The binder covered a largely helical surface of a bacterial anti-sigma factor antagonist, together with the adjoining loops and a little of one strand. This surface mixes hydrophobic side chains with polar and charged ones.

Target sequence: MASNFTITFEKGIVKIDLPSRLDATNTEGLQNDLKQFIGKKVEKLVFIATNLEYISSAGLRVIIFAKQKIGVDAHIFLIGASDAILNVVKMSGLDNFMTIQDSF

Starting antibody Fv: VH: EVQLVESGGGLVQPGGSLRLSCVASGFTFGDSQMNWVRQAPGKGLEWLSYINRKGDKIYYADSVKGRFTISRDNAKNSMYLQMNSLRAEDTAVYYCVRALFGPGPGGFLPSFDSWGQGTLVTVSS VL: DIVMTQSPLSLPVTPGEPASISCRSSQSLENDVLTFLDWYLQKPGQSPQLLIYLGDFQASGVPDRFSGSGSGTDFTLKISRVEAEDVGVYYCMQSRKLPTFGQGTRLEIK

In silico complex, binder last:
Amino acid sequence: MASNFTITFEKGIVKIDLPSRLDATNTEGLQNDLKQFIGKKVEKLVFIATNLEYISSAGLRVIIFAKQKIGVDAHIFLIGASDAILNVVKMSGLDNFMTIQDSF
Amino acid sequence: EVQLVESGGGLVQPGGSLRLSCVASGFTFGDSQMNWVRQAPGKGLEWLSYINRKGDKIYYADSVKGRFTISRDNAKNSMYLQMNSLRAEDTAVYYCVRALFGPGPGGFLPSFDSWGQGTLVTVSS
Amino acid sequence: DIVMTQSPLSLPVTPGEPASISCRSSQSLENDVLTFLDWYLQKPGQSPQLLIYLGDFQASGVPDRFSGSGSGTDFTLKISRVEAEDVGVYYCMQSRKLPTFGQGTRLEIK
């Protein structure tokens, strides 16, 4: 079943457009969509967070899933995140494996 | 396939020095967070040291602080452990270990996903 | 240092039966977001391997029969149906601070 997330894969780059919320209501769908990239050569994994206003622990766990299953050897980006989102990401320590930028 | 291969173990006298090496392949070593973990014969696991991707953030367990020095050479896909002032209790198998995560404000976060086969260090007169 | 205490230290099991290993920490392993507790298996003659990380995430290639649970200072690794290949020593490890391991639980087939 396809989720309502916009995900592209071109030239080894997976880009994921995050909606306004990433929480328990939609994280299973995102995780299922990301499973298609397991075993593929992914050089960059890009989370577009320009519309993201809220991320729960369930949302953070999907980022952890992506790091471990897809992005162990990939460069992982968080793009356009608000200060509120950055604080949550940094408090969890997840920023230590991401490149945080305004644009990609 | 991810591979971590330790070398440089052997027999050494108390007070002596030894340098361990770990050569990595199958992943981009320069993007990795690396650690040393040891296991005394018939005993449990002991984390020893961490080094980040650039080599500018380093941590040690109290048991080895001041005696052991971790370093890396990303151009050679290699990590090292310089062990000085060795003691009998340093006798162990030494593992080169890759971590999924690293230190942040929330916690230390290693989660060791890849381990070498280990190299034995024996400290005995 | 955070002290990790495992029980039991030796766990004989019959194949096909469930098994449960307990790990207790001297301080909480949680913040508002994460649980800083991993589980490792060392099979006979092998290096340790990651089974469960950050409380309950399964590592790559780990069978579904392995699960982690718990909170605060009390954590459990469960094996729903033990198989012969599950023999070895199980270690919990905290990463809230500089990492420390439990003393290990030896799982054996009887």

Binder residues are marked HC (heavy chain) or LC (light chain) and numbered sequentially along each chain. All structures and binding verdicts here came from computation, with none measured. Each round modified the incumbent, the best design so far, beginning with a design that could not be placed reliably on the target.

## Round 1: HC 103 and LC 56

The variant with HC proline 103 to lysine and LC aspartate 56 to serine was predicted to perform worse than the incumbent. These substitutions made CDR-H3 and CDR-L2 more positive, but neither design had a dependable pose from which to explain the result.

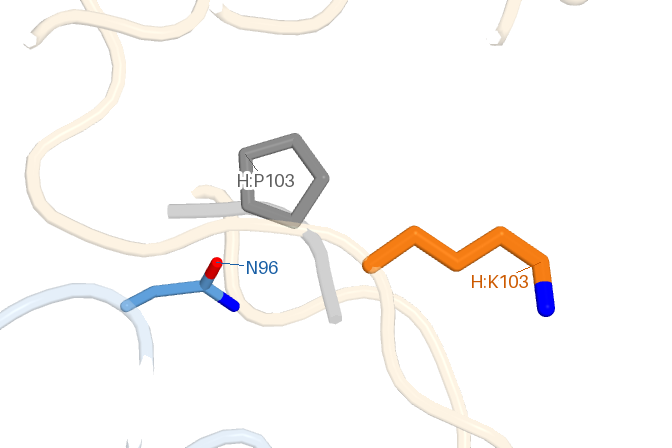
HC proline 103 to lysine beside target Asn96, with the old side chain gray, the new one orange and target residues blue. Throughout, dashed lines are the polar contacts of just the one model drawn; the discussion ignores those that don't recur across predictions.

## Round 2: HC 100 and LC 53

After HC leucine 100 to proline and LC tyrosine 53 to lysine, the binder was predicted to bind more loosely. Proline restricted the CDR-H3 backbone and lysine replaced a framework aromatic, but the docking remained too uncertain to blame either.

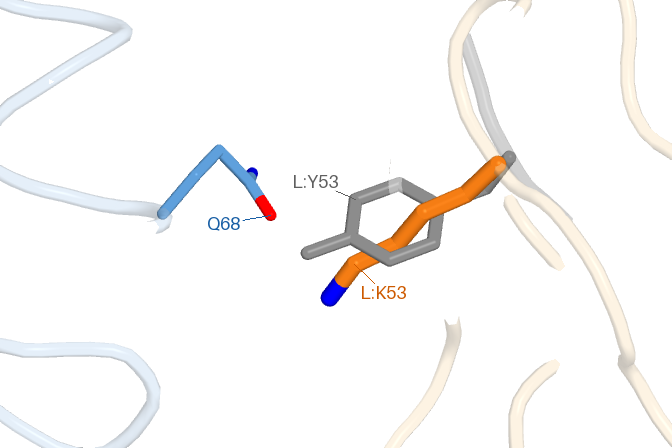
LC tyrosine 53 to lysine beside target Gln68, with the old binder laid onto the new pose.

## Round 3: HC 106 and LC 34

Combining HC glycine 106 to histidine with LC leucine 34 to glycine was expected to give weaker binding than the incumbent. CDR-H3 gained bulk and CDR-L1 lost it, again without trustworthy contacts to interpret.

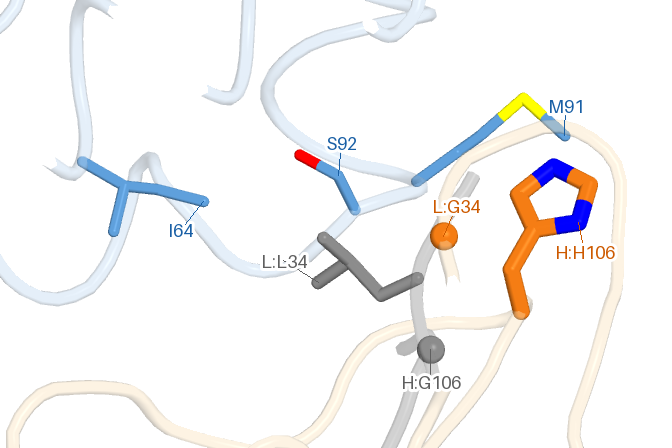
HC glycine 106 to histidine and LC leucine 34 to glycine, with target Ile64, Met91 and Ser92.

## Round 4: HC 26 and LC 57

HC glycine 26 to serine with LC phenylalanine 57 to asparagine was likely a setback. Polar side chains entered CDR-H1 and CDR-L2, but the binder still found no clear placement, and the starting design remained the incumbent.

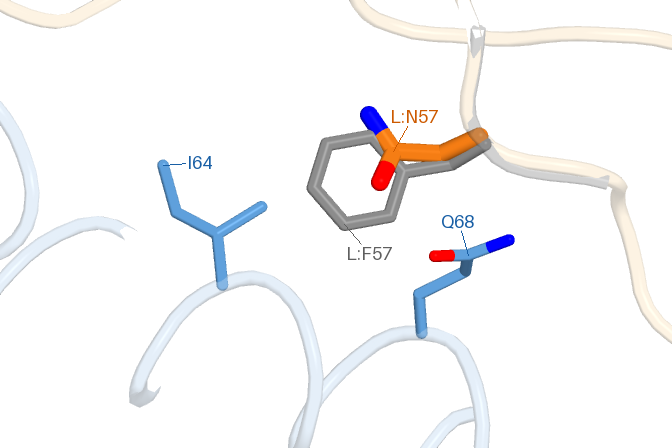
LC phenylalanine 57 to asparagine with target Ile64 and Gln68, the old binder overlaid on the new pose.

## Round 5: HC 111 and HC 113

When HC serine 111 to asparagine and HC aspartate 113 to tyrosine were introduced, the computed verdict was a large improvement. A credible pose emerged, with HC Tyr113 resting on target Val72 and HC Asn111 just grazing target Gln68. Trading a carboxylate for an aromatic ring plausibly suited the hydrophobic valine, although the two CDR-H3 substitutions were not separated. Both entered the new incumbent.

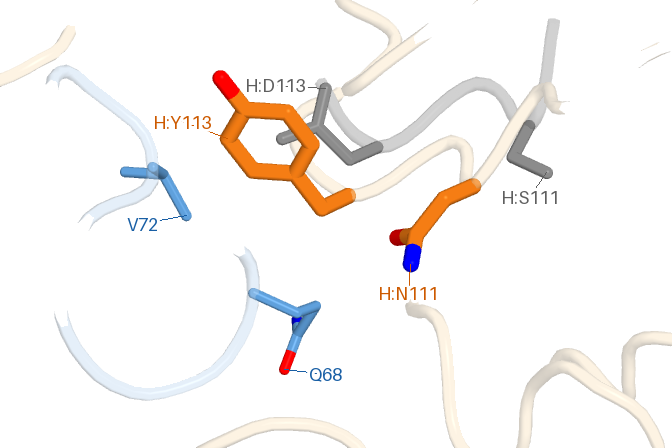
HC serine 111 to asparagine and HC aspartate 113 to tyrosine, with target Gln68 and Val72.

## Round 6: HC 105 and LC 32

With HC proline 105 to lysine and LC aspartate 32 to tyrosine, predicted affinity fell. HC Lys105, in CDR-H3, kept proline's packing on target Met91 and added a backbone hydrogen bond to it. In CDR-L1, LC Tyr32 lay against the same methionine, which aspartate had only brushed.

Further backbone hydrogen bonds appeared, but HC Gln33 left target Phe97, HC Leu100 left target Lys67, and HC Asp31 lost its bond to target His75. These losses apparently outweighed the gains.

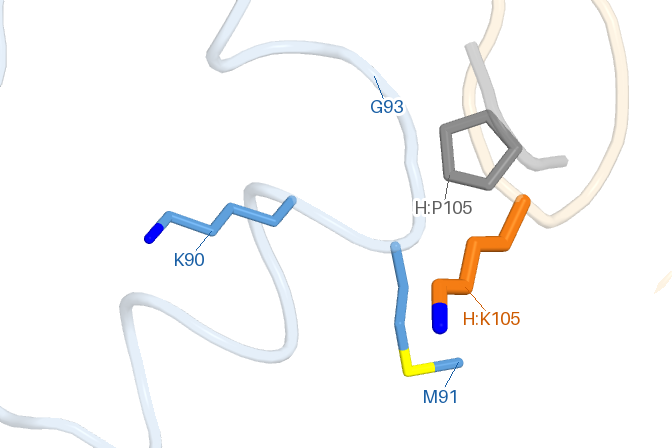
HC proline 105 to lysine, with target Lys90, Met91 and Gly93.

## Round 7: HC 102

The HC glycine 102 to serine variant was predicted to perform far worse than the incumbent. The CDR-H3 glycine had made slight contact with target Phe97, whereas serine leaned on target Asn96. Despite new hydrogen bonds elsewhere, HC Phe101 lost target Ile76, and HC Gln33 and HC Asp31 again lost their partners. The loop may have needed glycine's conformational freedom to seat the neighboring phenylalanine.

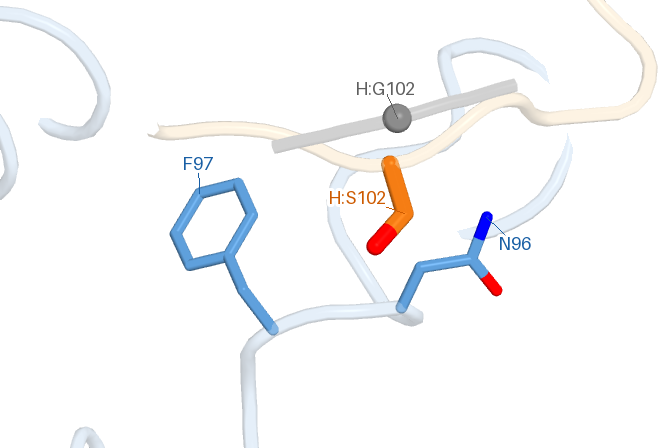
HC glycine 102 to serine, with target Asn96 and Phe97.

## Round 8: HC 113

After HC tyrosine 113 to leucine, the binder was expected to hold the target more loosely. Leucine still covered target Val72, but HC Phe101 slipped off target Ile76 and LC Ser60 lost its backbone hydrogen bond with target Gln68. Hydrophobicity alone seemed insufficient here, and the broader ring may have supported the surrounding pose.

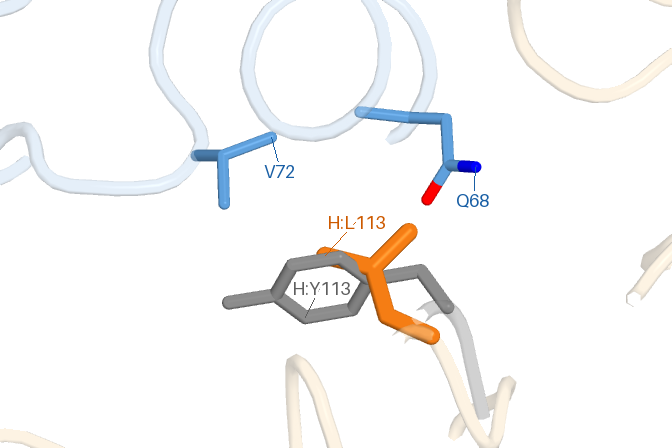
HC tyrosine 113 to leucine, with target Gln68 and Val72.

## Round 9: HC 100 and HC 113

The variant with HC leucine 100 to phenylalanine and HC tyrosine 113 to glutamate was expected to bind far less tightly than the incumbent. The leucine had packed against target Lys67, Gln68 and Val72, and the tyrosine against that same valine. The variant had no reliable pose. Crowding by phenylalanine, an acid returning beside a hydrophobic residue, or both could have been responsible.

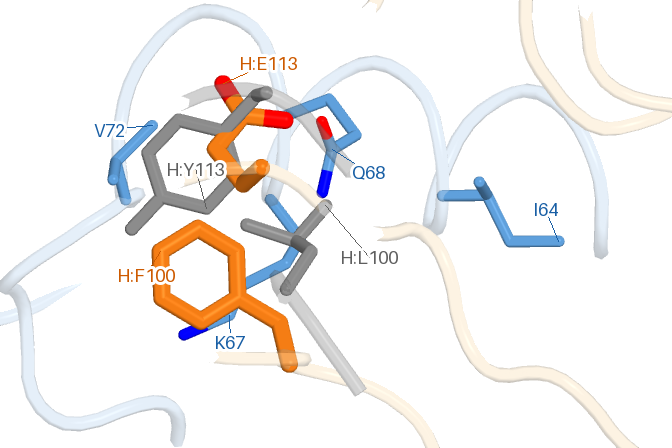
HC leucine 100 to phenylalanine and HC tyrosine 113 to glutamate, with target Ile64, Lys67, Gln68 and Val72.

## Round 10: LC 59

LC alanine 59 to leucine was likely a major setback. The CDR-L2 alanine had skimmed target Gln68 and Lys69, while leucine pressed on Gln68 and LC Gln58 gained a backbone bond to Lys69. However, HC Leu100, HC Phe101 and HC Leu109 lost target Lys67, Ile76 and Leu94, respectively. The added bulk may have levered CDR-H3 away.

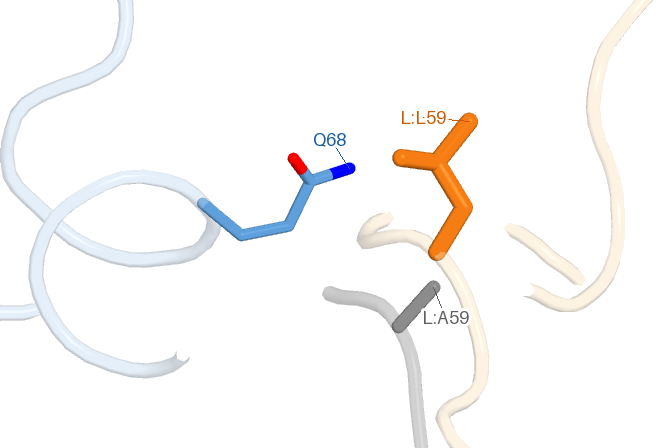
LC alanine 59 to leucine, with target Gln68.

## Round 11: HC 102 and LC 57

For HC glycine 102 to serine paired with LC phenylalanine 57 to tryptophan, the modelled verdict was severe impairment. LC Phe57 had lain across target Arg61 and Phe65, with HC Gly102 near target Phe97, but the variant could not be docked with confidence. Serine alone had already been very costly, so the tryptophan's contribution remained unknown.

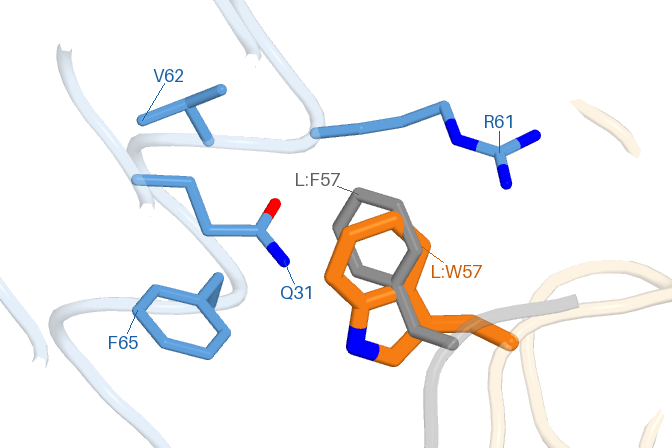
LC phenylalanine 57 to tryptophan, with target Gln31, Arg61, Val62 and Phe65.

## Round 12: LC 54

For LC leucine 54 to tryptophan, computed affinity dropped sharply. This CDR-L2 leucine had nestled against target Arg61 and Ile64, and replacing it left no dependable pose. The indole was probably too large for that space against the helix.

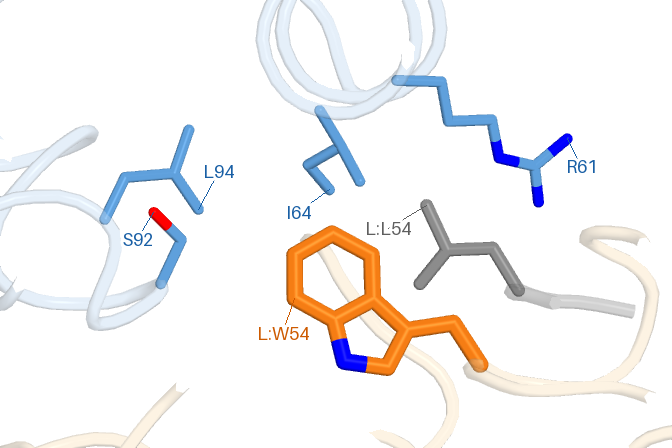
LC leucine 54 to tryptophan, with target Arg61, Ile64, Ser92 and Leu94.

## Round 13: HC 101

The HC phenylalanine 101 to asparagine variant performed far worse than the incumbent in the predictions. The CDR-H3 ring had contacted target Ile64, Lys67, Ile76, Leu94 and Phe97. Asparagine retained only Phe97 and added a hydrogen bond to the backbone of target Gly93. Nearby packing suffered too, as HC Leu100 left target Val72 and HC Leu109 left target Leu94. A small amide apparently could not replace an anchor in this mostly hydrophobic pocket.

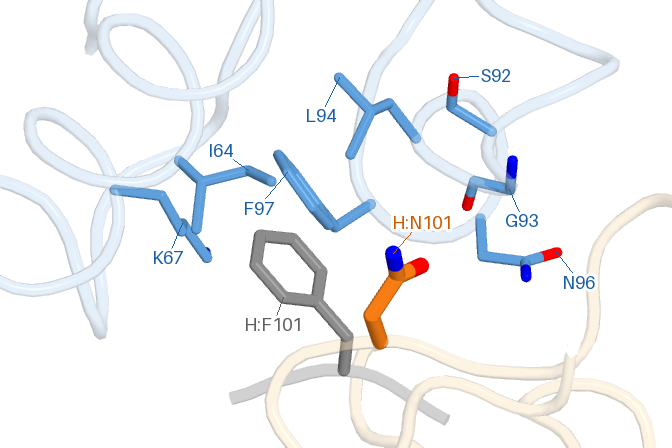
HC phenylalanine 101 to asparagine, with target Ile64, Lys67, Ser92, Gly93, Leu94, Asn96 and Phe97.

## Round 14: LC 57

After LC phenylalanine 57 to tyrosine, the binder was predicted to bind about as before. Tyrosine preserved the packing on target Arg61 and Phe65 and also reached target Gln31, forming a hydrogen bond. That bond may only have repaid the cost of stripping water from the polar groups. The incumbent was retained.

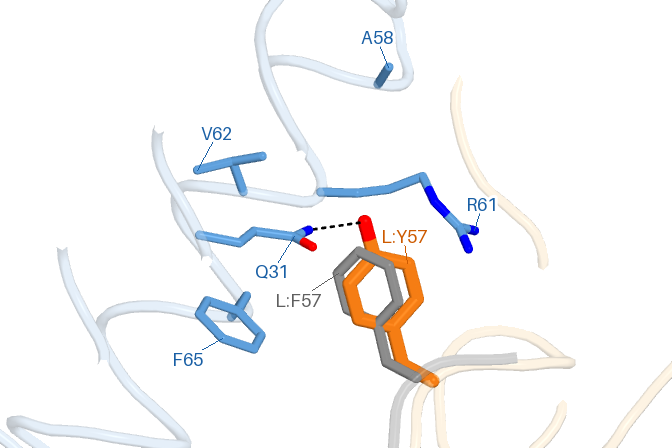
LC phenylalanine 57 to tyrosine, with target Gln31, Ala58, Arg61, Val62 and Phe65.

## Round 15: HC 53

The HC arginine 53 to aspartate variant was expected to bind more tightly and became the incumbent. The CDR-H2 arginine had only glanced off target Asn96, aspartate made no persistent contact, and HC Pro105 stopped packing on target Met91. The contacts did not explain the gain, though removing a long, poorly paired cation may have helped.

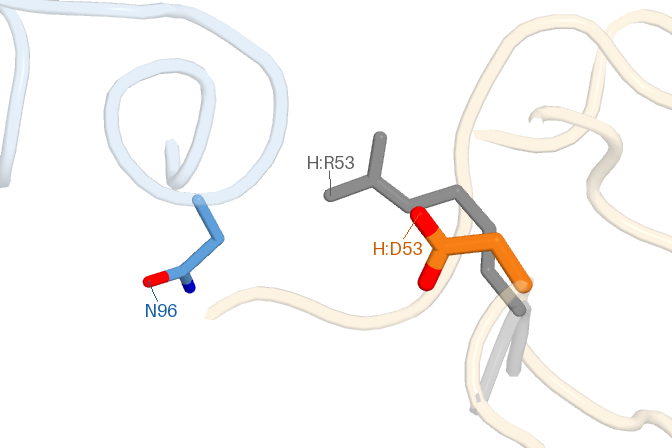
HC arginine 53 to aspartate, with target Asn96.

## Round 16: HC 98 and LC 57

HC arginine 98 to leucine with LC phenylalanine 57 to leucine was likely an improvement, and both were kept. In CDR-H3, HC Arg98 had formed a salt bridge with target Asp73 and a hydrogen bond to the backbone of target Val72. Leucine instead packed on that valine. LC Leu57 kept target Arg61 but gave up target Phe65.

Meanwhile, HC Phe27 joined the packing on target Val72, HC Thr28 gained a backbone hydrogen bond with target Asp73, and LC Leu54 gained one with target Arg61. Smaller side chains may have let the loops settle closer, but neither substitution could be credited alone.

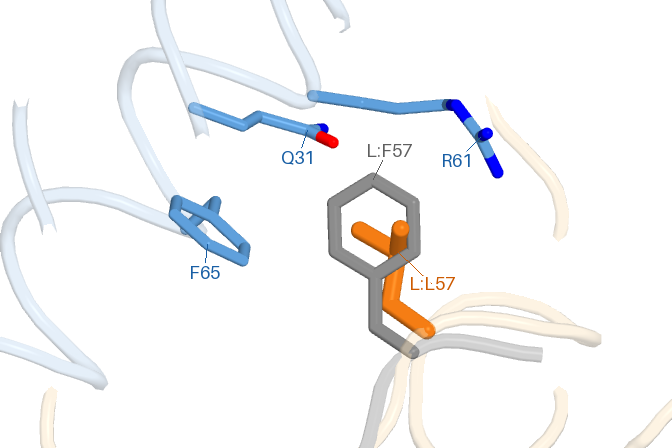
LC phenylalanine 57 to leucine, with target Gln31, Arg61 and Phe65.

## The resulting design

The round 16 variant was the best overall, with a confidently modelled interface and far better predicted binding than the start. It carried HC Asp53, HC Leu98, HC Asn111, HC Tyr113 and LC Leu57.

Final sequence: VH: EVQLVESGGGLVQPGGSLRLSCVASGFTFGDSQMNWVRQAPGKGLEWLSYINDKGDKIYYADSVKGRFTISRDNAKNSMYLQMNSLRAEDTAVYYCVLALFGPGPGGFLPNFYSWGQGTLVTVSS VL: DIVMTQSPLSLPVTPGEPASISCRSSQSLENDVLTFLDWYLQKPGQSPQLLIYLGDLQASGVPDRFSGSGSGTDFTLKISRVEAEDVGVYYCMQSRKLPTFGQGTRLEIK

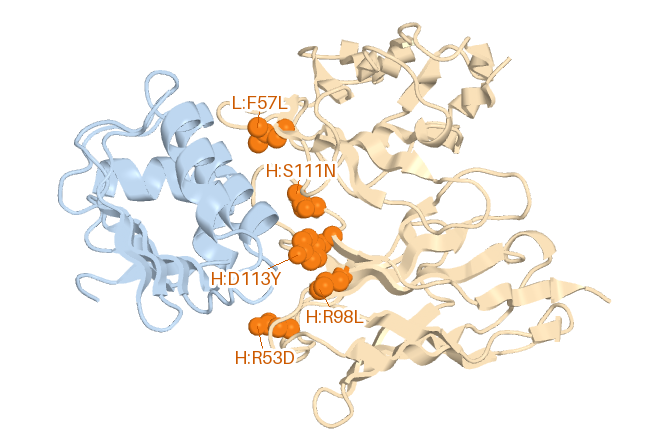
The whole final complex, with the target pale blue, the binder pale orange and side chains that differ from the start as orange spheres.

## What this target wants

The predictions favored a large hydrophobic anchor, HC Phe101, among target Ile64, Ile76, Leu94 and Phe97, with glycine following at HC 102. They also favored nonpolar cover for target Val72, supplied by HC Phe27, HC Leu98, HC Leu100 and HC Tyr113, where tyrosine outperformed leucine. Next door, target Asp73 took hydrogen bonds from HC Thr28.

On the light chain, the best model placed compact leucines at LC 54 and LC 57 against target Arg61, with LC Asp56 providing a salt bridge. LC Tyr53 covered target Ile64 and Gln68, while LC Val33 and LC Leu34 spanned target Leu60, Ile64, Met91 and Ser92.

The predictions disfavored extra bulk at LC 54 or LC 59, serine at HC 102, a small polar residue at HC 101, and arginine rather than aspartate at HC 53. Added hydrogen bonds did not rescue variants that disturbed CDR-H3 packing.